# Tuning a minibinder against a DUF4468 domain-containing protein

Target, a DUF4468 domain-containing protein (possibly one domain of it): MKLFLSIFLFLSLSNSPEIADIRKMYSSVVISEGNAKEFASKLANIENEDNKTLVAYKGASIVIMSRYKKEISEKSKNFKVGAKMIEFAVTSEPNNIEIRLIRLSIQEKAPKIVNYNKNKKEDKDFLLDHYKEQSGNLKAYIKNFMLQSKSFSTAEKQTIN

Starting minibinder: MTYEEFARELFNKLKSMDDEETLKKLDEVEEEVRNSDLSEEEKELALEVIEGFREFIENYSPN

Backbone model:
């Protein structure tokens, strides 16, 4: 009885995607609808009570998939759903640098009409202020994002090399 | 009329259209705005709203 319950709990926990794998896939989501669908599929079972970095990536996946809705009303509806999930993740863990990166990555490319652009300076400043505290693969990921982003000036990019 | 009021009214005209229909309609509305009796500030606002919808369609569509 107890061993069976322990095995069941272990198998349930092993169904969560690894953040490092999701992070790697995120770099490629804009290349094709196929990549965006695969990314969204890996996050399909993520819910608000799960790891907040994964919640933010799920929100981003919904925003990205809105591009492929046929009607403008469905594009708008899905954009708002994804944006609300990202905001929930930020509110839940405001000092999580990866969540701030995700929000900036969405807001910096969002057109004004969707009204999701108010945190760009805040999140940019957070990344600049906290980048050097990071280590390992996450630091490399953040560095690559900042160097490729138009939100950062040439002078700002020089401070992170 | 505010940016949000223009955007809501235009959205109501567009909401069931696909990308191609939307872009054609935006071209029509832009011409109407340019030829209208709106003030210069209202024209700028309406044109900014129209461009916002174009960006939503074009920047979020696969290439």
């Amino acid at each position: 009885m107890k061993l069976f319950l322990s095995i069941f709990l272990f198998l349930s926990l092993s169904n969560s995607p690894e953040i490092a794998d999701i992070r790697k896939m995120y770099s490629s989501v804009v290349i094709s609808e196929g990549n965006a669908k695969e990314f969204a599929s890996k996050l399909a079972n993520i819910e608000n009570e799960d790891n907040k970095t994964l919640v933010a990536y799920k929100g981003a996946s919904i925003v990205i998939m809105s591009r492929y809705k046929k009607e403008i009303s469905e594009k708008s509806k899905n954009f708002k759903v994804g944006a609300k999930m990202i905001e929930f993740a930020v509110t839940s863990e405001p000092n999580n640098i990866e969540i701030r990166l995700i929000r900036l990555s969405i807001q910096e490319k969002a057109p004004k009409i969707v009204n999701y652009n108010k945190n760009k300076k805040e999140d940019k400043d957070f990344l600049l202020d906290h980048y050097k505290e990071q280590s390992g693969n996450l630091k490399a990921y953040i560095k690559n994002f900042m160097l490729q982003s138009k939100s950062f000036s040439t002078a700002e990019k020089q401070t992170i090399n | 009329m505010t940016y949000e009021e223009f955007a809501r009214e235009l959205f109501n005209k567009l909401k069931s259209m696909d990308d191609e229909e939307t872009l054609k309609k935006l071209d029509e509305v832009e011409e109407e705005v340019r030829n209208s009796d709106l003030s210069e500030e209202e024209k700028e606002l309406a044109l900014e709203v129209i461009e916002g919808f174009r960006e939503f369609i074009e920047n979020y569509s696969p290439n």

The target's site combines two stretches. One runs from Val63 to Phe79 and includes Arg67, Ile72 and Lys75; the other runs from Lys109 to Val114. The three-helix binder lays Phe53, Phe56 and Tyr60 of helix 3 across them, while helix 1 and the following loop meet target Ile72 and Ser73. The binder has 63 residues, so higher numbers always belong to the target.

All structures and binding effects here come from computation, not experiment. Each trial modifies the baseline, meaning the best design so far, and its changes carry forward only if it ranks better.

## Helix 3 and the flanking loops

Trial 1, F53Y/Y60W, ranks better and becomes the baseline. Binder Tyr53 keeps the contacts with Ile72 and Ile113. Trp60, like the tyrosine before it, lies against Arg67, Phe79 and Pro111, but trades Ala110 for target Val63. The larger ring may fill this hydrophobic patch better, though either change could be responsible.

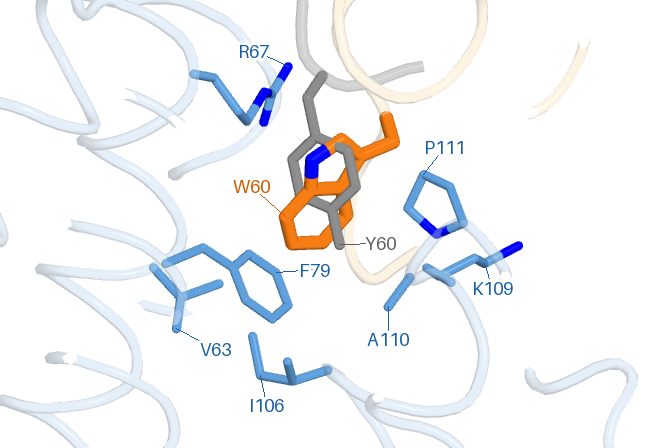
Y60W among target Val63, Arg67, Phe79 and Pro111, with the old side chain gray, the new one orange and target residues blue. These views use one predicted model apiece and draw its polar contacts as dashes; the discussion ignores those that don't recur across predictions.

Trial 2, L14Y/D18G/N59V, is a far poorer predicted binder. In the baseline, binder Leu14 rests on Ile72, Asp18 meets Lys70 and Asn59 grazes Arg67. The variant cannot be placed reliably on the target, so there are no new contacts to explain the drop.

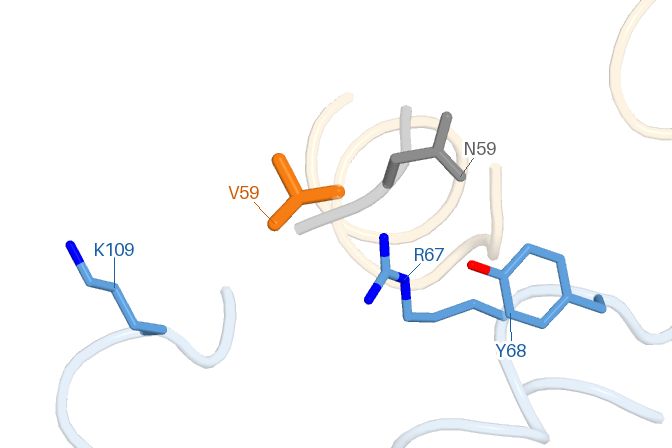
N59V near target Arg67, Tyr68 and Lys109, with the variant laid onto the baseline's pose.

With Y3N/S61F in trial 3, predicted binding is reduced. In the binder's tail, Phe61 reaches beyond the serine's contact with target Val30 to neighbors including Ile64 and Ile106. However, binder Asn3 gives up the tyrosine's hold on Lys112 and Ile113, and binder Glu48 loses its salt bridge to Lys112. These losses may outweigh the added packing.

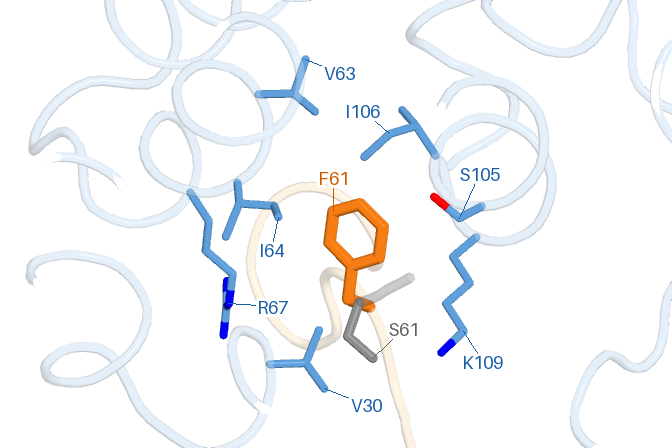
S61F beside target Val30, Val63, Ile64 and Ile106.

Trial 4, M17F/Y53W, ranks worse. Binder Trp53 finds no new partners. In the loop after helix 1, Phe17 loses the backbone hydrogen bond that methionine makes to Ile72, and the backbone pairing of binder Lys15 with Ser73 also goes. A displaced loop is a plausible cause.

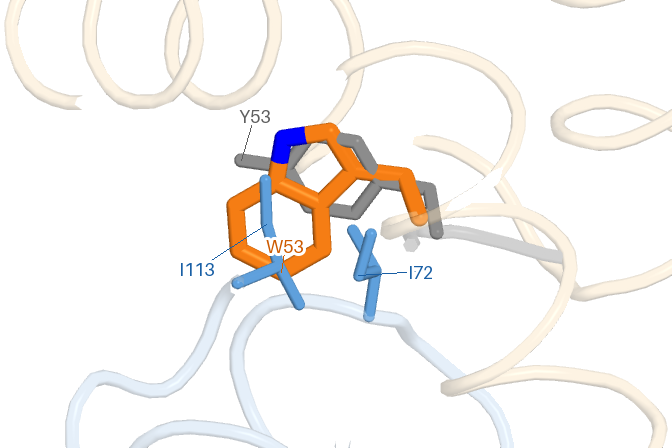
Y53W next to target Ile72 and Ile113.

Trial 5, I57V/N63S, is predicted to bind better, and both changes stay. Binder Val57 still contacts Ile72 and Lys75. Where the terminal asparagine only brushes the target, binder Ser63 hydrogen-bonds to Glu108 and the backbone of Ser105, which may secure the tail. Meanwhile, Ile72 exchanges its contacts with binder Tyr53 and Phe56 for one with Thr22 on helix 2.

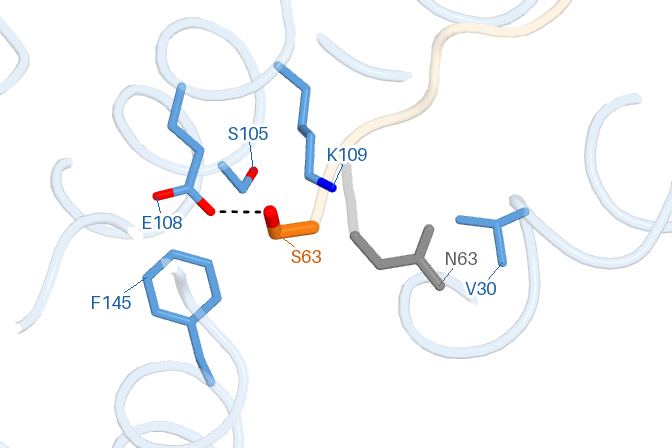
N63S among target Ser105, Glu108, Lys109 and Phe145.

## Helix 1 and the edges of the site

In trial 6, A7K/L14I improves predicted binding and sets a new baseline. Binder Ala7 has no lasting contact, whereas lysine is long enough to lie along Ile113 and hydrogen-bond to its backbone. Binder Ile14 restores packing with Ile72, which the leucine by now only skims. Either could help. Elsewhere, binder Tyr3 largely withdraws, while Trp60 and Ser61 gain hydrogen bonds to target Ser66 and Lys75, respectively.

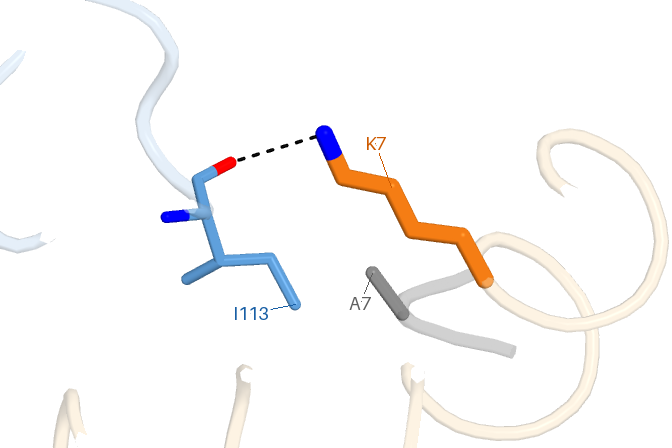
A7K beside target Ile113.

Trial 7, D18F/E55S, ranks far worse. It removes the binder's acidic side chains next to Lys70 and Pro111, which could be costly on such a lysine-rich surface. That remains a guess, because the modelled complex is too uncertain to interpret.

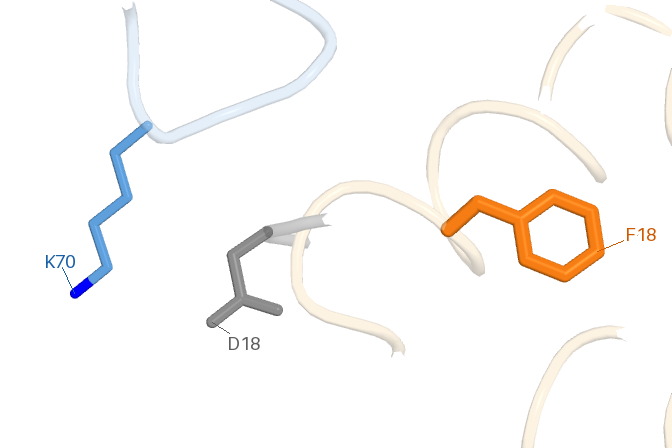
D18F near target Lys70, with the variant laid onto the baseline's pose.

After S16A/K24A in trial 8, predicted binding is essentially unchanged, so the baseline stands. Binder position 16 only grazes Glu71 as either residue, and position 24 on helix 2 has no stable target contact. Neither side chain seems to contribute much.

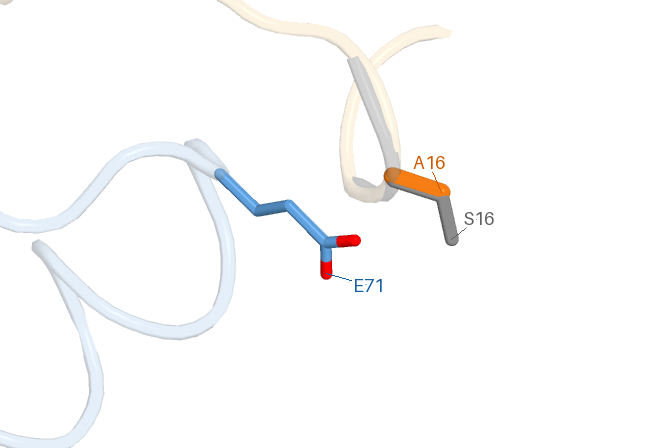
S16A near target Glu71.

Trial 9, L10I/K13R/P62A, gives a better predicted binder and is carried forward. Binder positions 10 and 13 stay off the interface. In the tail, Ala62 keeps proline's contacts with Arg67 and Tyr68 and adds a backbone hydrogen bond with Arg67. Alanine has the amide hydrogen that proline lacks, which may explain the gain, though the helix 1 changes could act indirectly.

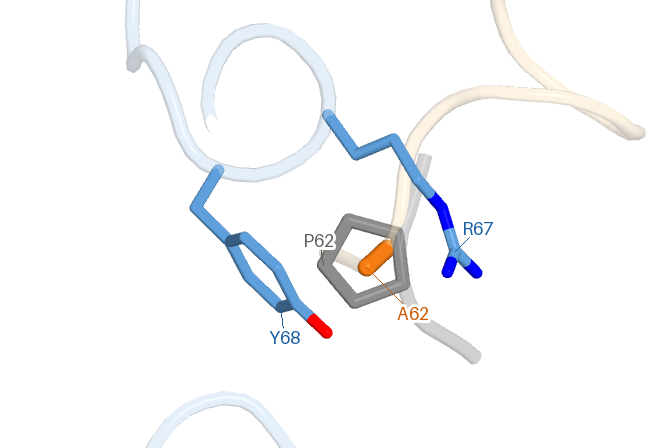
P62A against target Arg67 and Tyr68.

## The surface around target Pro111 and Ile113

Trial 10, K7R/F11V/F56Y, is predicted to bind far worse. Binder Arg7 loses the lysine's grip on Ile113, and the short Val11 no longer reaches Ile72, Ser73 or Ser76. Binder Tyr56 adds hydrogen bonds to the backbone of Lys75 and Ser76, but these apparently cannot make up for the losses.

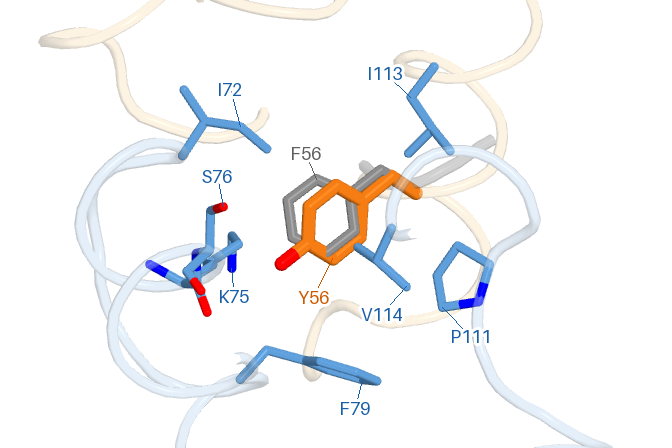
F56Y among target Ile72, Lys75, Ser76, Pro111 and Ile113.

In trial 11, M17R/F56L sharply reduces predicted binding. Binder Leu56 keeps Pro111 and Ile113 and picks up Ile72, but loses the ring's contacts with Lys75 and Val114. Binder Arg17 brings positive charge near Lys70, and its loop loses the hydrogen bonds to Ile72 and Ser73. Both regions may contribute.

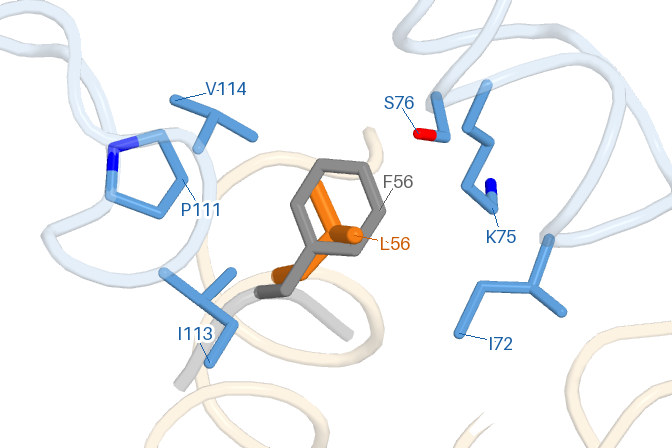
F56L near target Lys75, Pro111, Ile113 and Val114.

Trial 12, K7M/S61W, ranks worse. Binder Met7 still touches Ile113 but cannot donate lysine's hydrogen bond. Binder Trp61 swaps serine's bond to Lys75 for a patch including target Tyr26, Val29 and Ile106, while neighboring Trp60 loses its bonds to Ser66 and Arg67. As in trial 3, an aromatic residue at binder position 61 adds packing without a net gain for the variant.

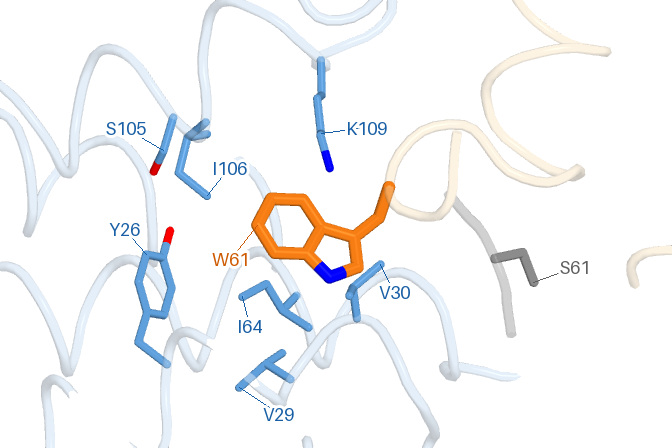
S61W near target Tyr26, Val29, Ile64 and Ile106, with the old binder laid onto the new pose.

I14V/E55L, trial 13, is predicted to diminish binding greatly. Binder Val14 still meets Ile72. On helix 3, Glu55 rests on Pro111 and hydrogen-bonds to the backbone of Lys112, whereas leucine does neither. Together with trial 7, this suggests that the glutamate matters, although neither trial isolates it.

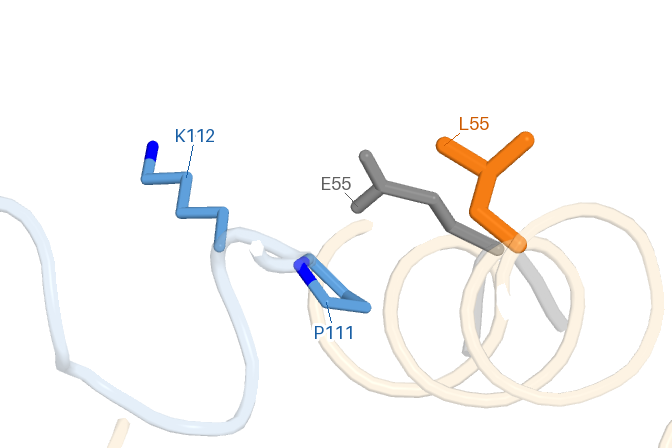
E55L beside target Pro111 and Lys112.

Trial 14, S16T/T22I/F56L, is a far poorer predicted binder. Binder Thr16 and Ile22 keep their predecessors' contacts, but Leu56 again misses Lys75 and Val114, and binder Met17 loses its backbone bond to Ile72. The repeat in different company suggests that leucine cannot span this surface as a flat ring does.

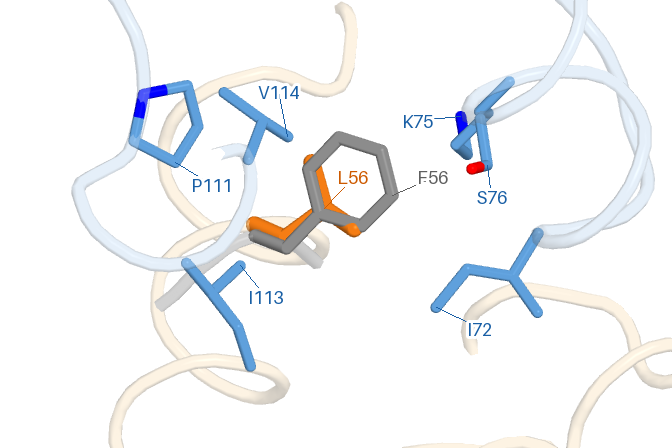
F56L among target Ile72, Lys75, Pro111 and Val114.

## Around target Ile72 and Lys75

Trial 15, K7R/D19K, ranks far worse. At the start of binder helix 2, Asp19 forms a salt bridge with Lys75, and the charge reversal removes it. Binder Arg7 keeps the Ile113 contacts this time but sits close to Lys80. Both changes plausibly suit this positively charged surface poorly.

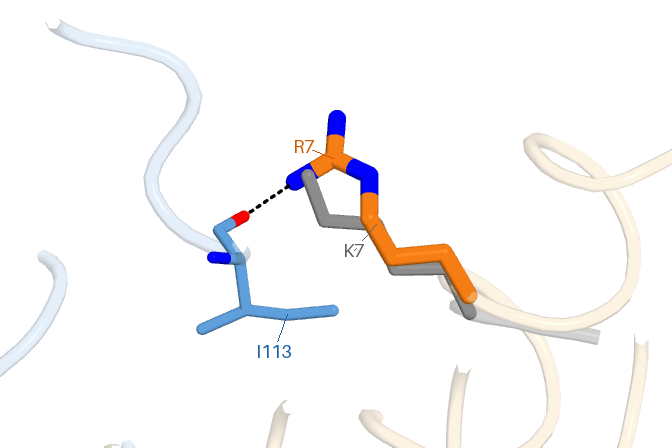
K7R beside target Ile113.

Trial 16, Y3F/T22V, ranks about the same and is not kept. Binder position 3 only skims Ile113 with either ring, and Val22 meets Ile72 as the similarly shaped threonine does. Both hydroxyl groups appear dispensable.

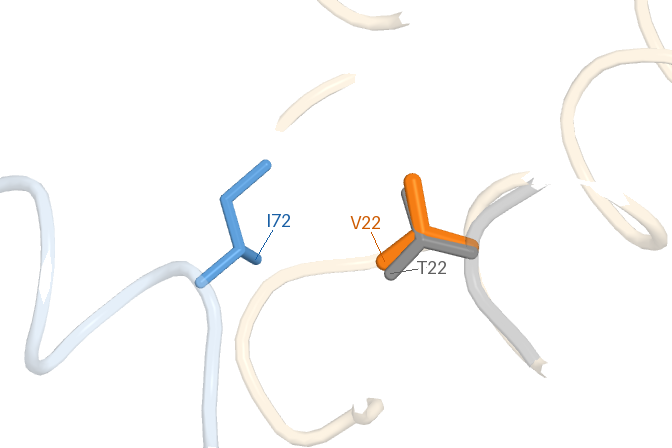
T22V against target Ile72.

With D18E/D19E in trial 17, the design is predicted to bind worse. Binder Glu18 still contacts Lys70, but Glu19 loses aspartate's salt bridge to Lys75 and merely brushes Lys70. Since charge is conserved, side-chain length probably matters here too.

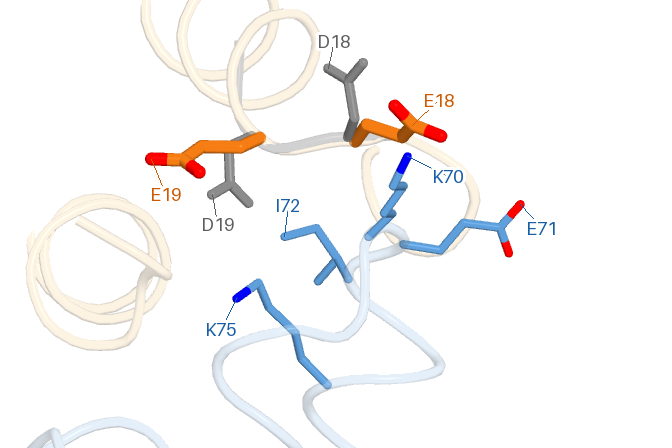
D18E/D19E near target Lys70, Glu71, Ile72 and Lys75.

In trial 18, K15N/V57M greatly reduces predicted binding. Binder Met57 engages Ile72 and Lys75, where valine now makes only a glancing contact with Ile72. Binder Asn15 stays hydrogen-bonded to Ser73 but loses the backbone-to-backbone pairing, and binder Asp18, Asp19 and Thr22 lose their partners. Either the altered loop or crowding by methionine could unseat this region.

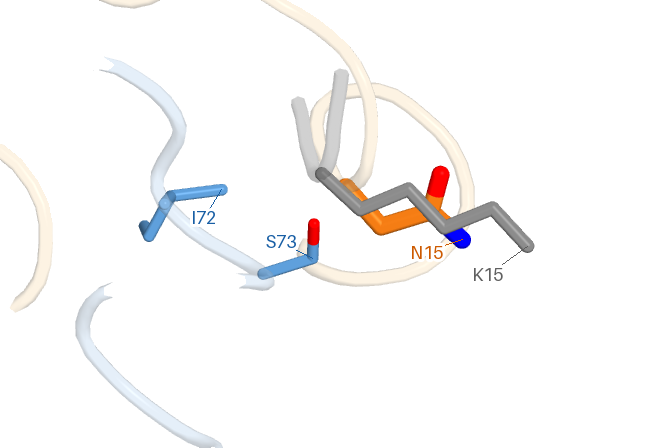
K15N beside target Ile72 and Ser73.

Trial 19, D18N/F56H, ranks far worse. Binder Asn18 stays against Lys70 but lacks the complementary charge. The smaller, more polar His56 keeps target Lys75, Pro111 and Ile113 but loses Val114, and binder Met17 and Trp60 lose hydrogen bonds. Weaker charge attraction and poorer hydrophobic fit may both play a part.

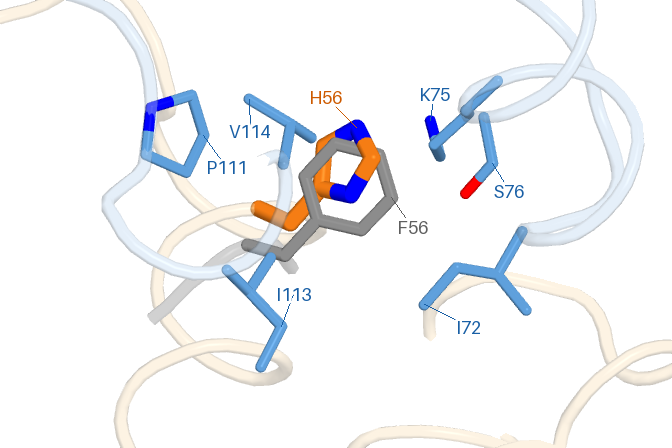
F56H among target Lys75, Pro111, Ile113 and Val114.

## The whole interface

The best design comes from trial 9 and ranks far better than the start, with a confidently modelled interface. It carries A7K/L10I/K13R/L14I/F53Y/I57V/Y60W/P62A/N63S.

Final sequence: MTYEEFKREIFNRIKSMDDEETLKKLDEVEEEVRNSDLSEEEKELALEVIEGYREFVENWSAS

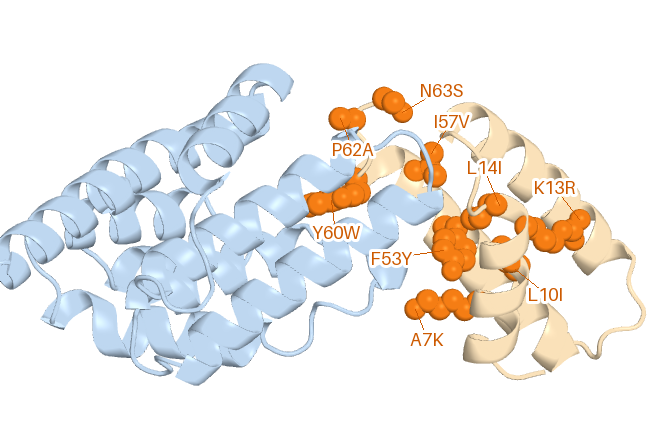
The final complex, with the target pale blue, the binder pale orange and side chains that differ from the start as orange spheres.

Every trial combines changes, so preferences at single positions are inferences. The predictions favor an aromatic center on binder helix 3, with Phe56 spanning target Lys75, Pro111, Ile113 and Val114, and Trp60 against Arg67 and Phe79. Around target Ile72, they favor the binder's hydrophobic Phe11 and Ile14, a small branched residue at 22, and a loop whose Lys15 and Met17 pair with the target's backbone.

At the rim, the favored binder residues make specific polar contacts: Lys7 to the Ile113 backbone, Asp19 to Lys75, and Glu55 to the Lys112 backbone, with Asp18 lying beside Lys70. Small residues suit binder positions 61 to 63, while 16 and 24 appear tolerant.

In the binder, the predictions argue against replacing Phe56, shrinking Phe11, or placing bulkier side chains at 17, 57 or 61. They also disfavor removing the acids at 18, 19 and 55, and even the conservative swaps of arginine for Lys7 or glutamate for Asp19. Extra hydrophobic contact is not expected to help when it costs the surrounding hydrogen bonds and salt bridges.